Researcher: The target is Glutaredoxin 1 from Pseudomonadota, and the binder is a nanobody. Both chains are numbered sequentially.
Target sequence: MITVYTKDFCPFCVQAKKQLDTMGFEYKEINIEADAKTRNWLIEQGHRTMPQIYHNGKLLVEGGAQGLAKLTEDEIRTLTGEFDFDISMKL
Starting nanobody: QVQLVESGGGLVQAGGSLRLSCAASGFTSDHIIVAWYRQAPGKEREWVAAILWRIGYTIYADSVKGRFTISRDNAKNTVYLQMNSLKPEDTAVYYCYVHSSGNYWGQGTQVTVSA

Structure prediction before any mutation:
């Protein structure tokens, strides 16, 4: 499950969500404005900006929305373990 | 024109090592997934390892984790598969594969591991 951590009034958060929507990825959004525990956890991970994009508790990409924008759909699927390496899909 | 050329196959005793190379040319994008597959006699071709060329992220099939390492050399446009602690069940033709705007295959290199 992809998780997008966001805040209010965040153009880069809108960009990241739009990219994931356009590419057809499902994700959950956690707005940190009302969730102090999550905000503190993100600070402990070394993050100072939003959005941050995670997959199953692991950072998906460095650089937030700008880092996400540099990835293709197939690269994101590889990072999430969703790229199909089965030979029948390659022939 | 896309070309993939594997090399480095051969005969090796169990416990030995080999390094396979895949020289790639003709790709216009570095947003490619490069992988190794292998096919033993009488079996389906199976995935072994992959690398995201641009960012260097690697992933492995469970059967080879800890023994095989996929890597790249940007200057030579080459992907390597370092195979250590080889077992007879690793015997196969090894194929280089690239996913880009399409699916591209090399011609394969034989790896034979004797008991």
């Amino acid at each position: 499950m992809i998780t997008v951590y966001t805040k209010d009034f965040c153009p880069f958060c809108v960009q990241a969500k739009k990219q994931l929507d356009t590419m057809g990825f499902e994700y959950k959004e956690i707005n940190i404005e009302a969730d102090a525990k999550t905000r503190n956890w993100l600070i402990e991970q070394g993050h100072r900006t939003m959005p941050q994009i995670y997959h199953n508790g692991k950072l998906l990409v460095e650089g937030g929305a700008q880092g996400l924008a540099k990835l293709t759909e197939d690269e994101i699927r590889t990072l999430t373990g969703e790229f199909d390496f089965d030979i029948s899909m390659k022939l | 024109q896309v070309q993939l050329v594997e090399s480095g196959g051969g005969l090796v005793q169990a416990g030995g090592s080999l390094r396979l190379s895949c020289a790639a040319s003709g790709f216009t994008s570095d947003h490619i997934i490069v992988a190794w597959y292998r096919q033993a006699p009488g079996k389906e071709r199976e995935w072994v390892a992959a690398i995201l060329w641009r960012i260097g992220y690697t992933i492995y099939a469970d059967s080879v984790k800890g023994r095989f390492t996929i890597s790249r050399d940007n200057a030579k446009n080459t992907v390597y598969l370092q195979m250590n602690s080889l077992k007879p069940e690793d015997t196969a033709v090894y194929y280089c594969y690239v996913h880009s705007s399409g699916n591209y295959w090399g011609q394969g290199t034989q790896v034979t591991v004797s008991a």
The structures here are modelled, and each outcome is a computed shift in binding that nobody has measured. The first step is Y57M. Y57 lies in the binder's CDR2 and packs against the target's T78 and L79. What happens when methionine replaces it?

Modeller: By the score, Y57M is far inferior to the starting design, which remains the working design. The model no longer settles on a dependable placement, so M57 has no contacts worth reading. A likely reason is the loss of the aromatic ring, since methionine is greasy but flexible and has no flat face to lay against T78 and L79.

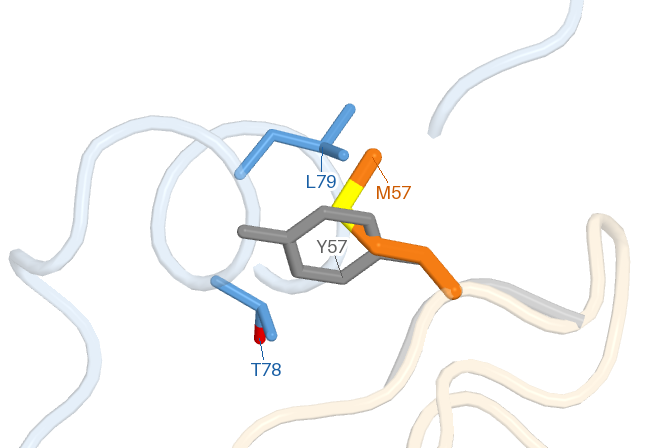
Y57M in close-up, laid onto the earlier design's pose, with the old side chain gray, the new one orange, and the target's T78 and L79 blue. The close-ups each come from a single predicted structure, whose polar contacts are dashed; the text counts only contacts that most of the models share.

Researcher: Next is A50R, also in CDR2. A50 is a small residue resting against the target's F85. What does a long, positively charged side chain do there?

Modeller: The change is far inferior by the score, and the working design stays as it is. Again the model gives no trustworthy placement, so R50's contacts can't be described. Arginine is probably both too large and too charged for a spot where a small, nonpolar residue sits against an aromatic one.

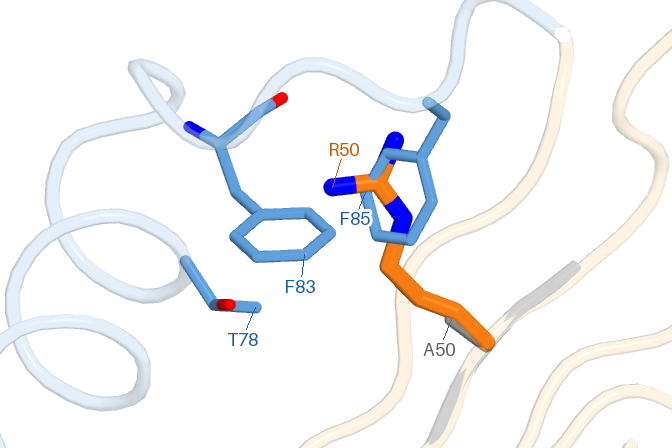
A50R laid onto the earlier design's pose, with the target's T78, F83 and F85 drawn.

Researcher: The third step is L52D. L52, in CDR2 as well, packs against the target's E75, T78 and L79. How does aspartate fare in its place?

Modeller: It is far inferior by the score, so leucine stays. The predicted complex loses its definition, and D52 can't be assigned any contacts. Aspartate gives up the greasy surface that meets L79 and brings a negative charge close to E75, which is also negative. Either could plausibly hurt.

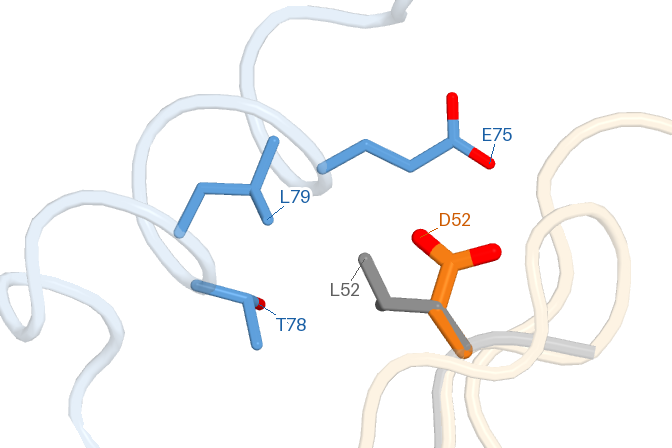
L52D laid onto the earlier design's pose, beside the target's E75, T78 and L79.

Researcher: Back to position 57, this time with Y57L. The tyrosine still covers the target's T78 and L79. Does leucine serve as a substitute?

Modeller: Leucine is far inferior by the score, and Y57 is kept. No reliable pose emerges for this variant either. Like methionine, leucine is hydrophobic but not aromatic, so greasiness alone does not seem to replace what tyrosine provides here.

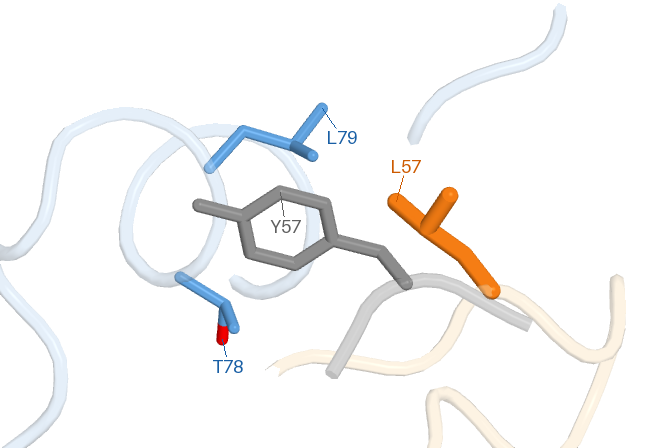
Y57L in close-up, with the target's T78 and L79 drawn.

Researcher: Step five is L52S. It takes the leucine that touches the target's E75, T78 and L79 and puts a small, polar, uncharged side chain there. What is the result?

Modeller: The working design is unchanged, because L52S is far inferior by the score. The model can't place the complex with confidence, which leaves no contacts to compare. Serine carries no charge, so charge can't be the whole problem at this position. The loss of hydrophobic bulk is the likelier common thread with L52D.

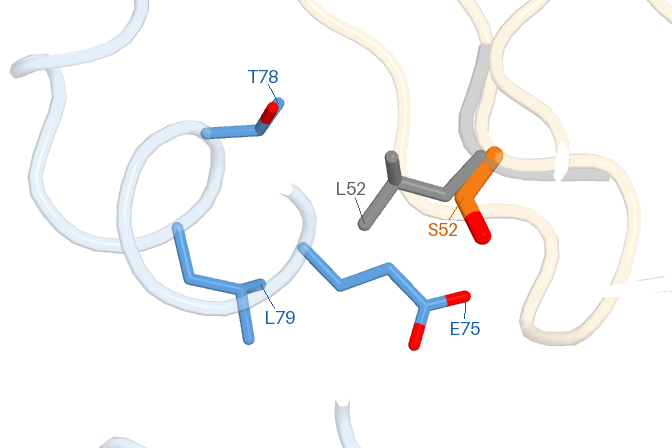
L52S laid onto the earlier design's pose, with the target's E75, T78 and L79 drawn.

Researcher: Now R54L, still in CDR2. R54's side chain makes a hydrogen bond to the backbone of the target's K70. What follows when leucine takes over?

Modeller: R54L is superior by the score and is carried forward, so the working design now has L54. The hydrogen bond is gone, and L54 makes only light contact with the target's K70, L71 and E75. One possible reason is that a positive charge no longer sits near the positively charged K70. The new contacts are too slight to account for the gain on their own.

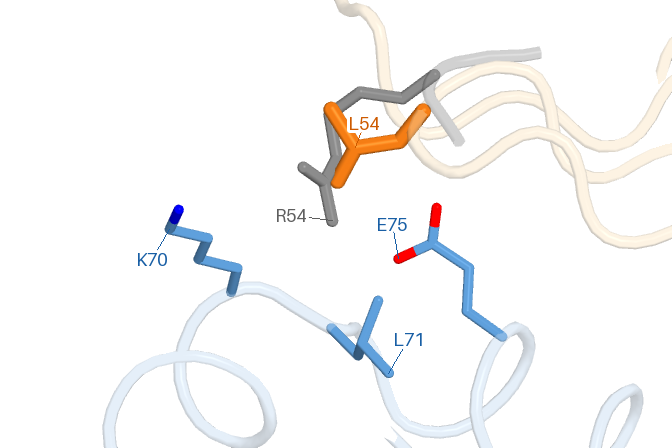
R54L in close-up, with the target's K70, L71 and E75 drawn.

Researcher: With L54 in place, the next change is L52N. L52 still packs against the target's E75, T78 and L79. Does asparagine work in this new setting?

Modeller: No: by the score it is far inferior to the working design, which keeps L52. The pose becomes unreliable, and N52 has no contacts that can be trusted. Asparagine is close to leucine in size but polar, which suggests that this spot needs a nonpolar side chain and not just a filled space.

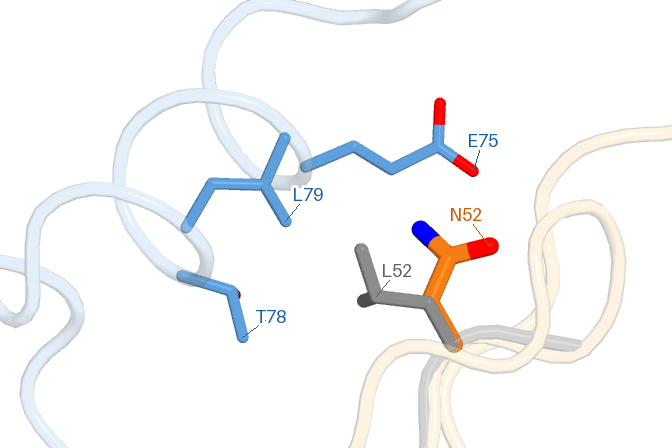
L52N laid onto the earlier design's pose, with the target's E75, T78 and L79 drawn.

Researcher: L52F keeps the position hydrophobic but makes it larger and aromatic. The leucine's partners are the same three target residues, E75, T78 and L79. How does it compare?

Modeller: Phenylalanine is far inferior by the score too, and L52 remains. The model again fails to commit to one arrangement, so F52's contacts stay unknown. Since this side chain is hydrophobic, polarity can't be to blame. Its bulk is the likelier problem, as the ring may not fit where leucine does.

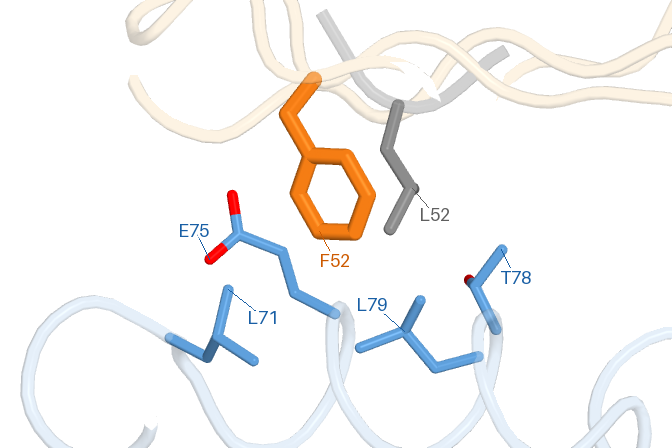
L52F in close-up, with the target's L71, E75, T78 and L79 drawn.

Researcher: Position 57 comes up again with Y57T. The tyrosine packs against the target's T78 and L79, while threonine is much smaller and keeps a hydroxyl group. What does the model show?

Modeller: Y57T is inferior by the score, though not by the wide margin seen with methionine and leucine, and Y57 stays. T57 still packs against L79 but no longer against T78. Around it, the binder's I33 picks up E75 and T78, I55 trades L79 for L71, and W105 lets go of K90. The missing ring is again a plausible cause. The contacts don't explain why threonine loses less than the other two.

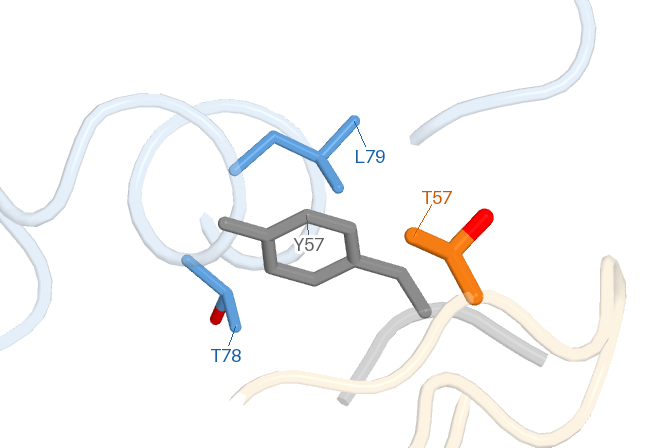
Y57T in close-up, with the target's T78 and L79 drawn.

Researcher: Moving to CDR3, the step is N103G. N103 packs against the target's K90. What happens when that side chain is removed altogether?

Modeller: The two designs are level by the score, so the change is not adopted. G103 has no lasting contact with the target. The touch on K90 therefore seems to contribute little to the predicted binding.

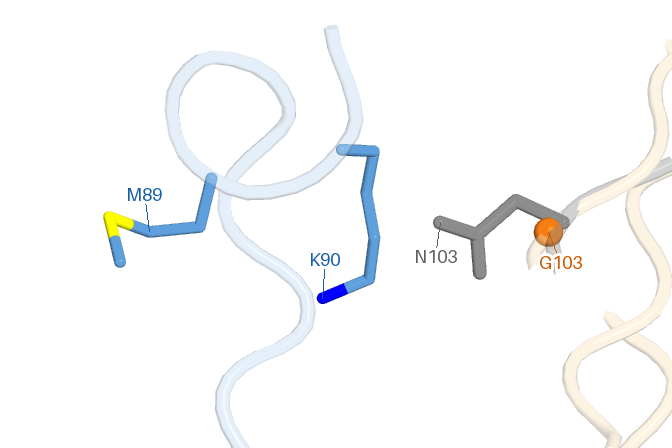
N103G in close-up, with the target's M89 and K90 drawn.

Researcher: A35V is next. A35, in CDR1, only grazes the target's F85. Does a slightly larger hydrophobic side chain improve on that?

Modeller: V35 does pack properly against F85, yet the change is inferior by the score, and A35 is retained. Its neighbours shift: the binder's I33 loses F85, Y37 loses I87, and R45 moves from I87 to M89. Valine's extra bulk probably crowds this spot, so that one contact gained comes at the expense of others.

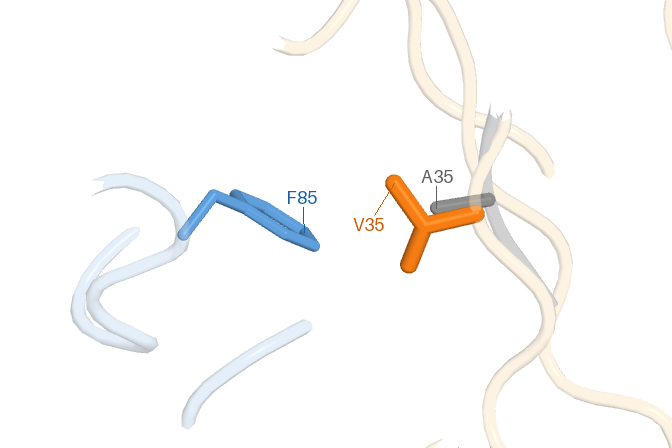
A35V in close-up, with the target's F85 drawn.

Researcher: N103S returns to CDR3, where N103 rests on the target's K90. Serine is smaller than asparagine but still polar. Where does it land?

Modeller: It makes no real difference by the score, and N103 stays in the working design. S103 keeps no steady contact with the target, and the binder's W105 also lets go of K90. With glycine and serine both neutral, contact with K90 looks dispensable in the model.

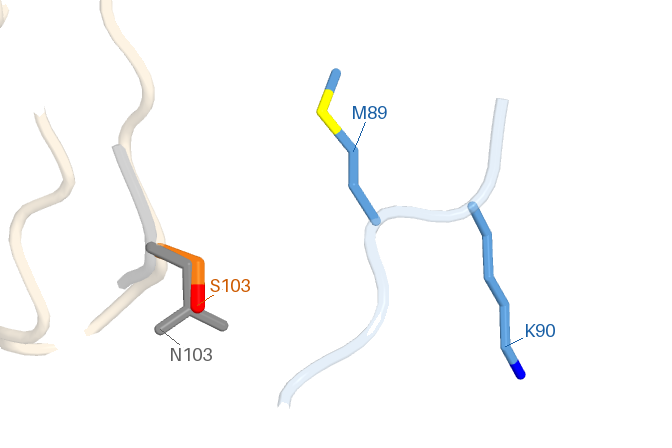
N103S in close-up, with the target's M89 and K90 drawn.

Researcher: The next change, I33V, is a small one in CDR1. I33 packs against the target's D74, F83 and F85, and valine is shorter by a single carbon. Does that matter?

Modeller: It matters a great deal: I33V is far inferior by the score, and I33 is kept. V33 still packs against F85 but loses both D74 and F83. The shorter side chain probably can't fill the space between these residues as isoleucine does.

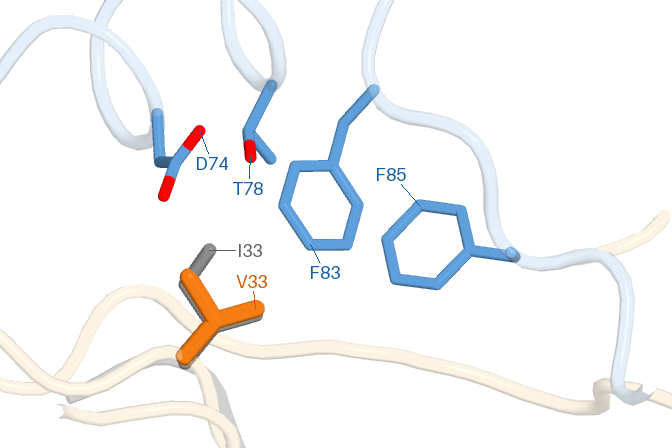
I33V in close-up, with the target's D74, T78, F83 and F85 drawn.

Researcher: One position earlier in CDR1 is I32N. I32 makes only a faint contact with the target's E75. What does a polar asparagine do there?

Modeller: This change is superior by the score, and the working design now carries both L54 and N32. N32 touches E75 as faintly as isoleucine did, while the binder's N103 and W105 both lose K90. Nothing in these contacts explains the gain, so its cause remains open.

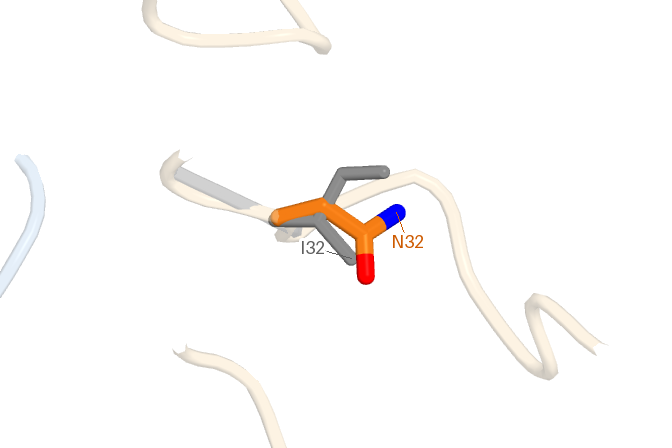
I32N in close-up, where no target residue is near enough to be drawn.

Researcher: Now L52I, made with L54 and N32 present. L52 packs against the target's E75, T78 and L79, and isoleucine is the same size but branches differently. Is it an acceptable swap?

Modeller: By the score it matches the working design, so L52 simply stays. I52 packs against the same three residues, and the binder's I33 adds a contact with E75. Isoleucine shares leucine's size and greasiness, which likely explains why it is tolerated.

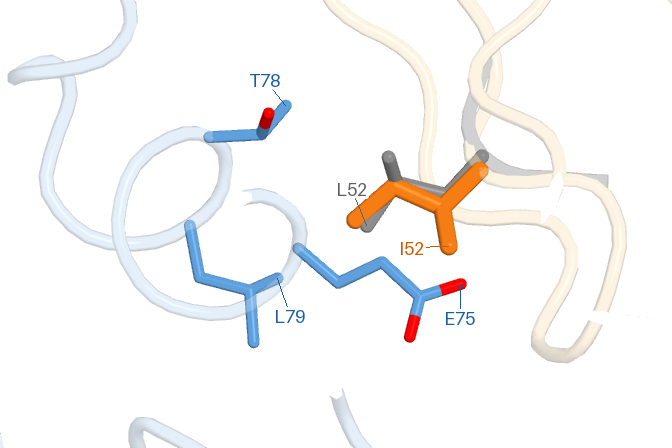
L52I in close-up, with the target's E75, T78 and L79 drawn.

Researcher: And H99Y, in CDR3? H99 hydrogen-bonds to the target's D74 and packs against D74 and F83.

Modeller: Tyrosine is on a par with histidine by the score, and H99 is kept. Y99 reproduces the hydrogen bond to D74 and the packing on D74 and F83. Both side chains are aromatic and can hydrogen-bond, which fits the even result.

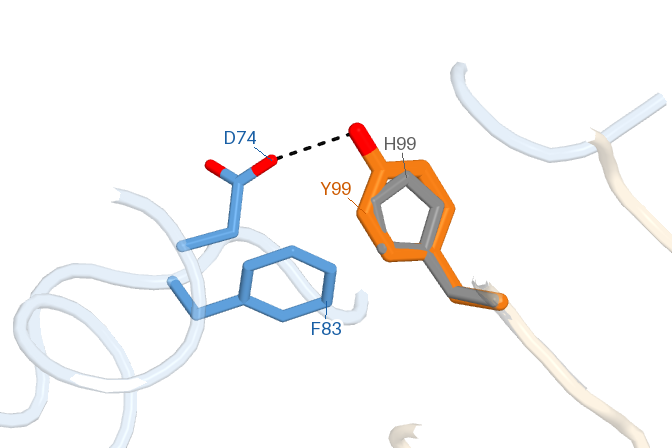
H99Y in close-up, with the target's D74 and F83 drawn.

Researcher: Which design stands as the best overall?

Modeller: The one with R54L + I32N, which is superior to the starting design by the score and has a confidently predicted interface.
Final nanobody: QVQLVESGGGLVQAGGSLRLSCAASGFTSDHNIVAWYRQAPGKEREWVAAILWLIGYTIYADSVKGRFTISRDNAKNTVYLQMNSLKPEDTAVYYCYVHSSGNYWGQGTQVTVSA

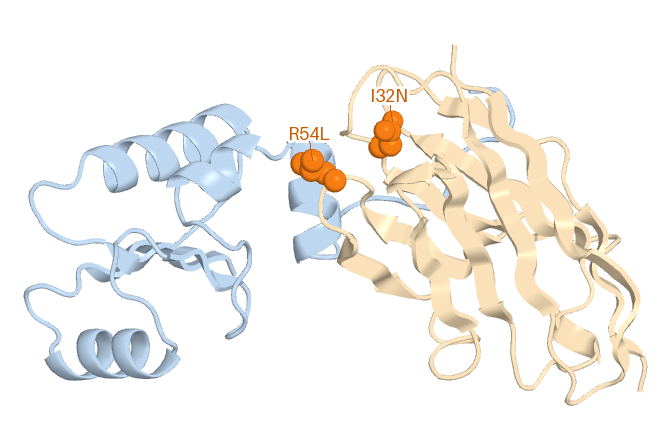
The whole final complex, with the target pale blue, the binder pale orange, and the side chains that differ from the start shown as orange spheres.

Researcher: So what does this target want from a binder?

Modeller: The predictions favor a largely hydrophobic surface set against the target's T78, L79, F83 and F85, with a polar contact at D74. In CDR2, position 52 wants a mid-sized aliphatic side chain: leucine and isoleucine are equivalent, while polar, charged or bulky aromatic ones are far inferior. Position 57 favors tyrosine over all three non-aromatic replacements. Position 50 should not take arginine, and small alanine suits it.

In CDR1, I33 should keep its full length, and A35 is better left small. In CDR3, position 99 accepts histidine or tyrosine, either of which can pack on F83 and hydrogen-bond to D74. Position 103 is permissive, since losing its contact with K90 costs nothing noticeable.

Researcher: And the two changes that are kept?

Modeller: Leucine is favored over arginine at position 54, near K70, perhaps because it removes a like charge. Asparagine is favored over isoleucine at position 32, for reasons the contacts don't show. Both sit at the edge of the contact area, where a residue that touches little can still shift the prediction. Adding a contact is no guarantee either, as A35V shows. Whether any of these nanobodies really binds remains unknown.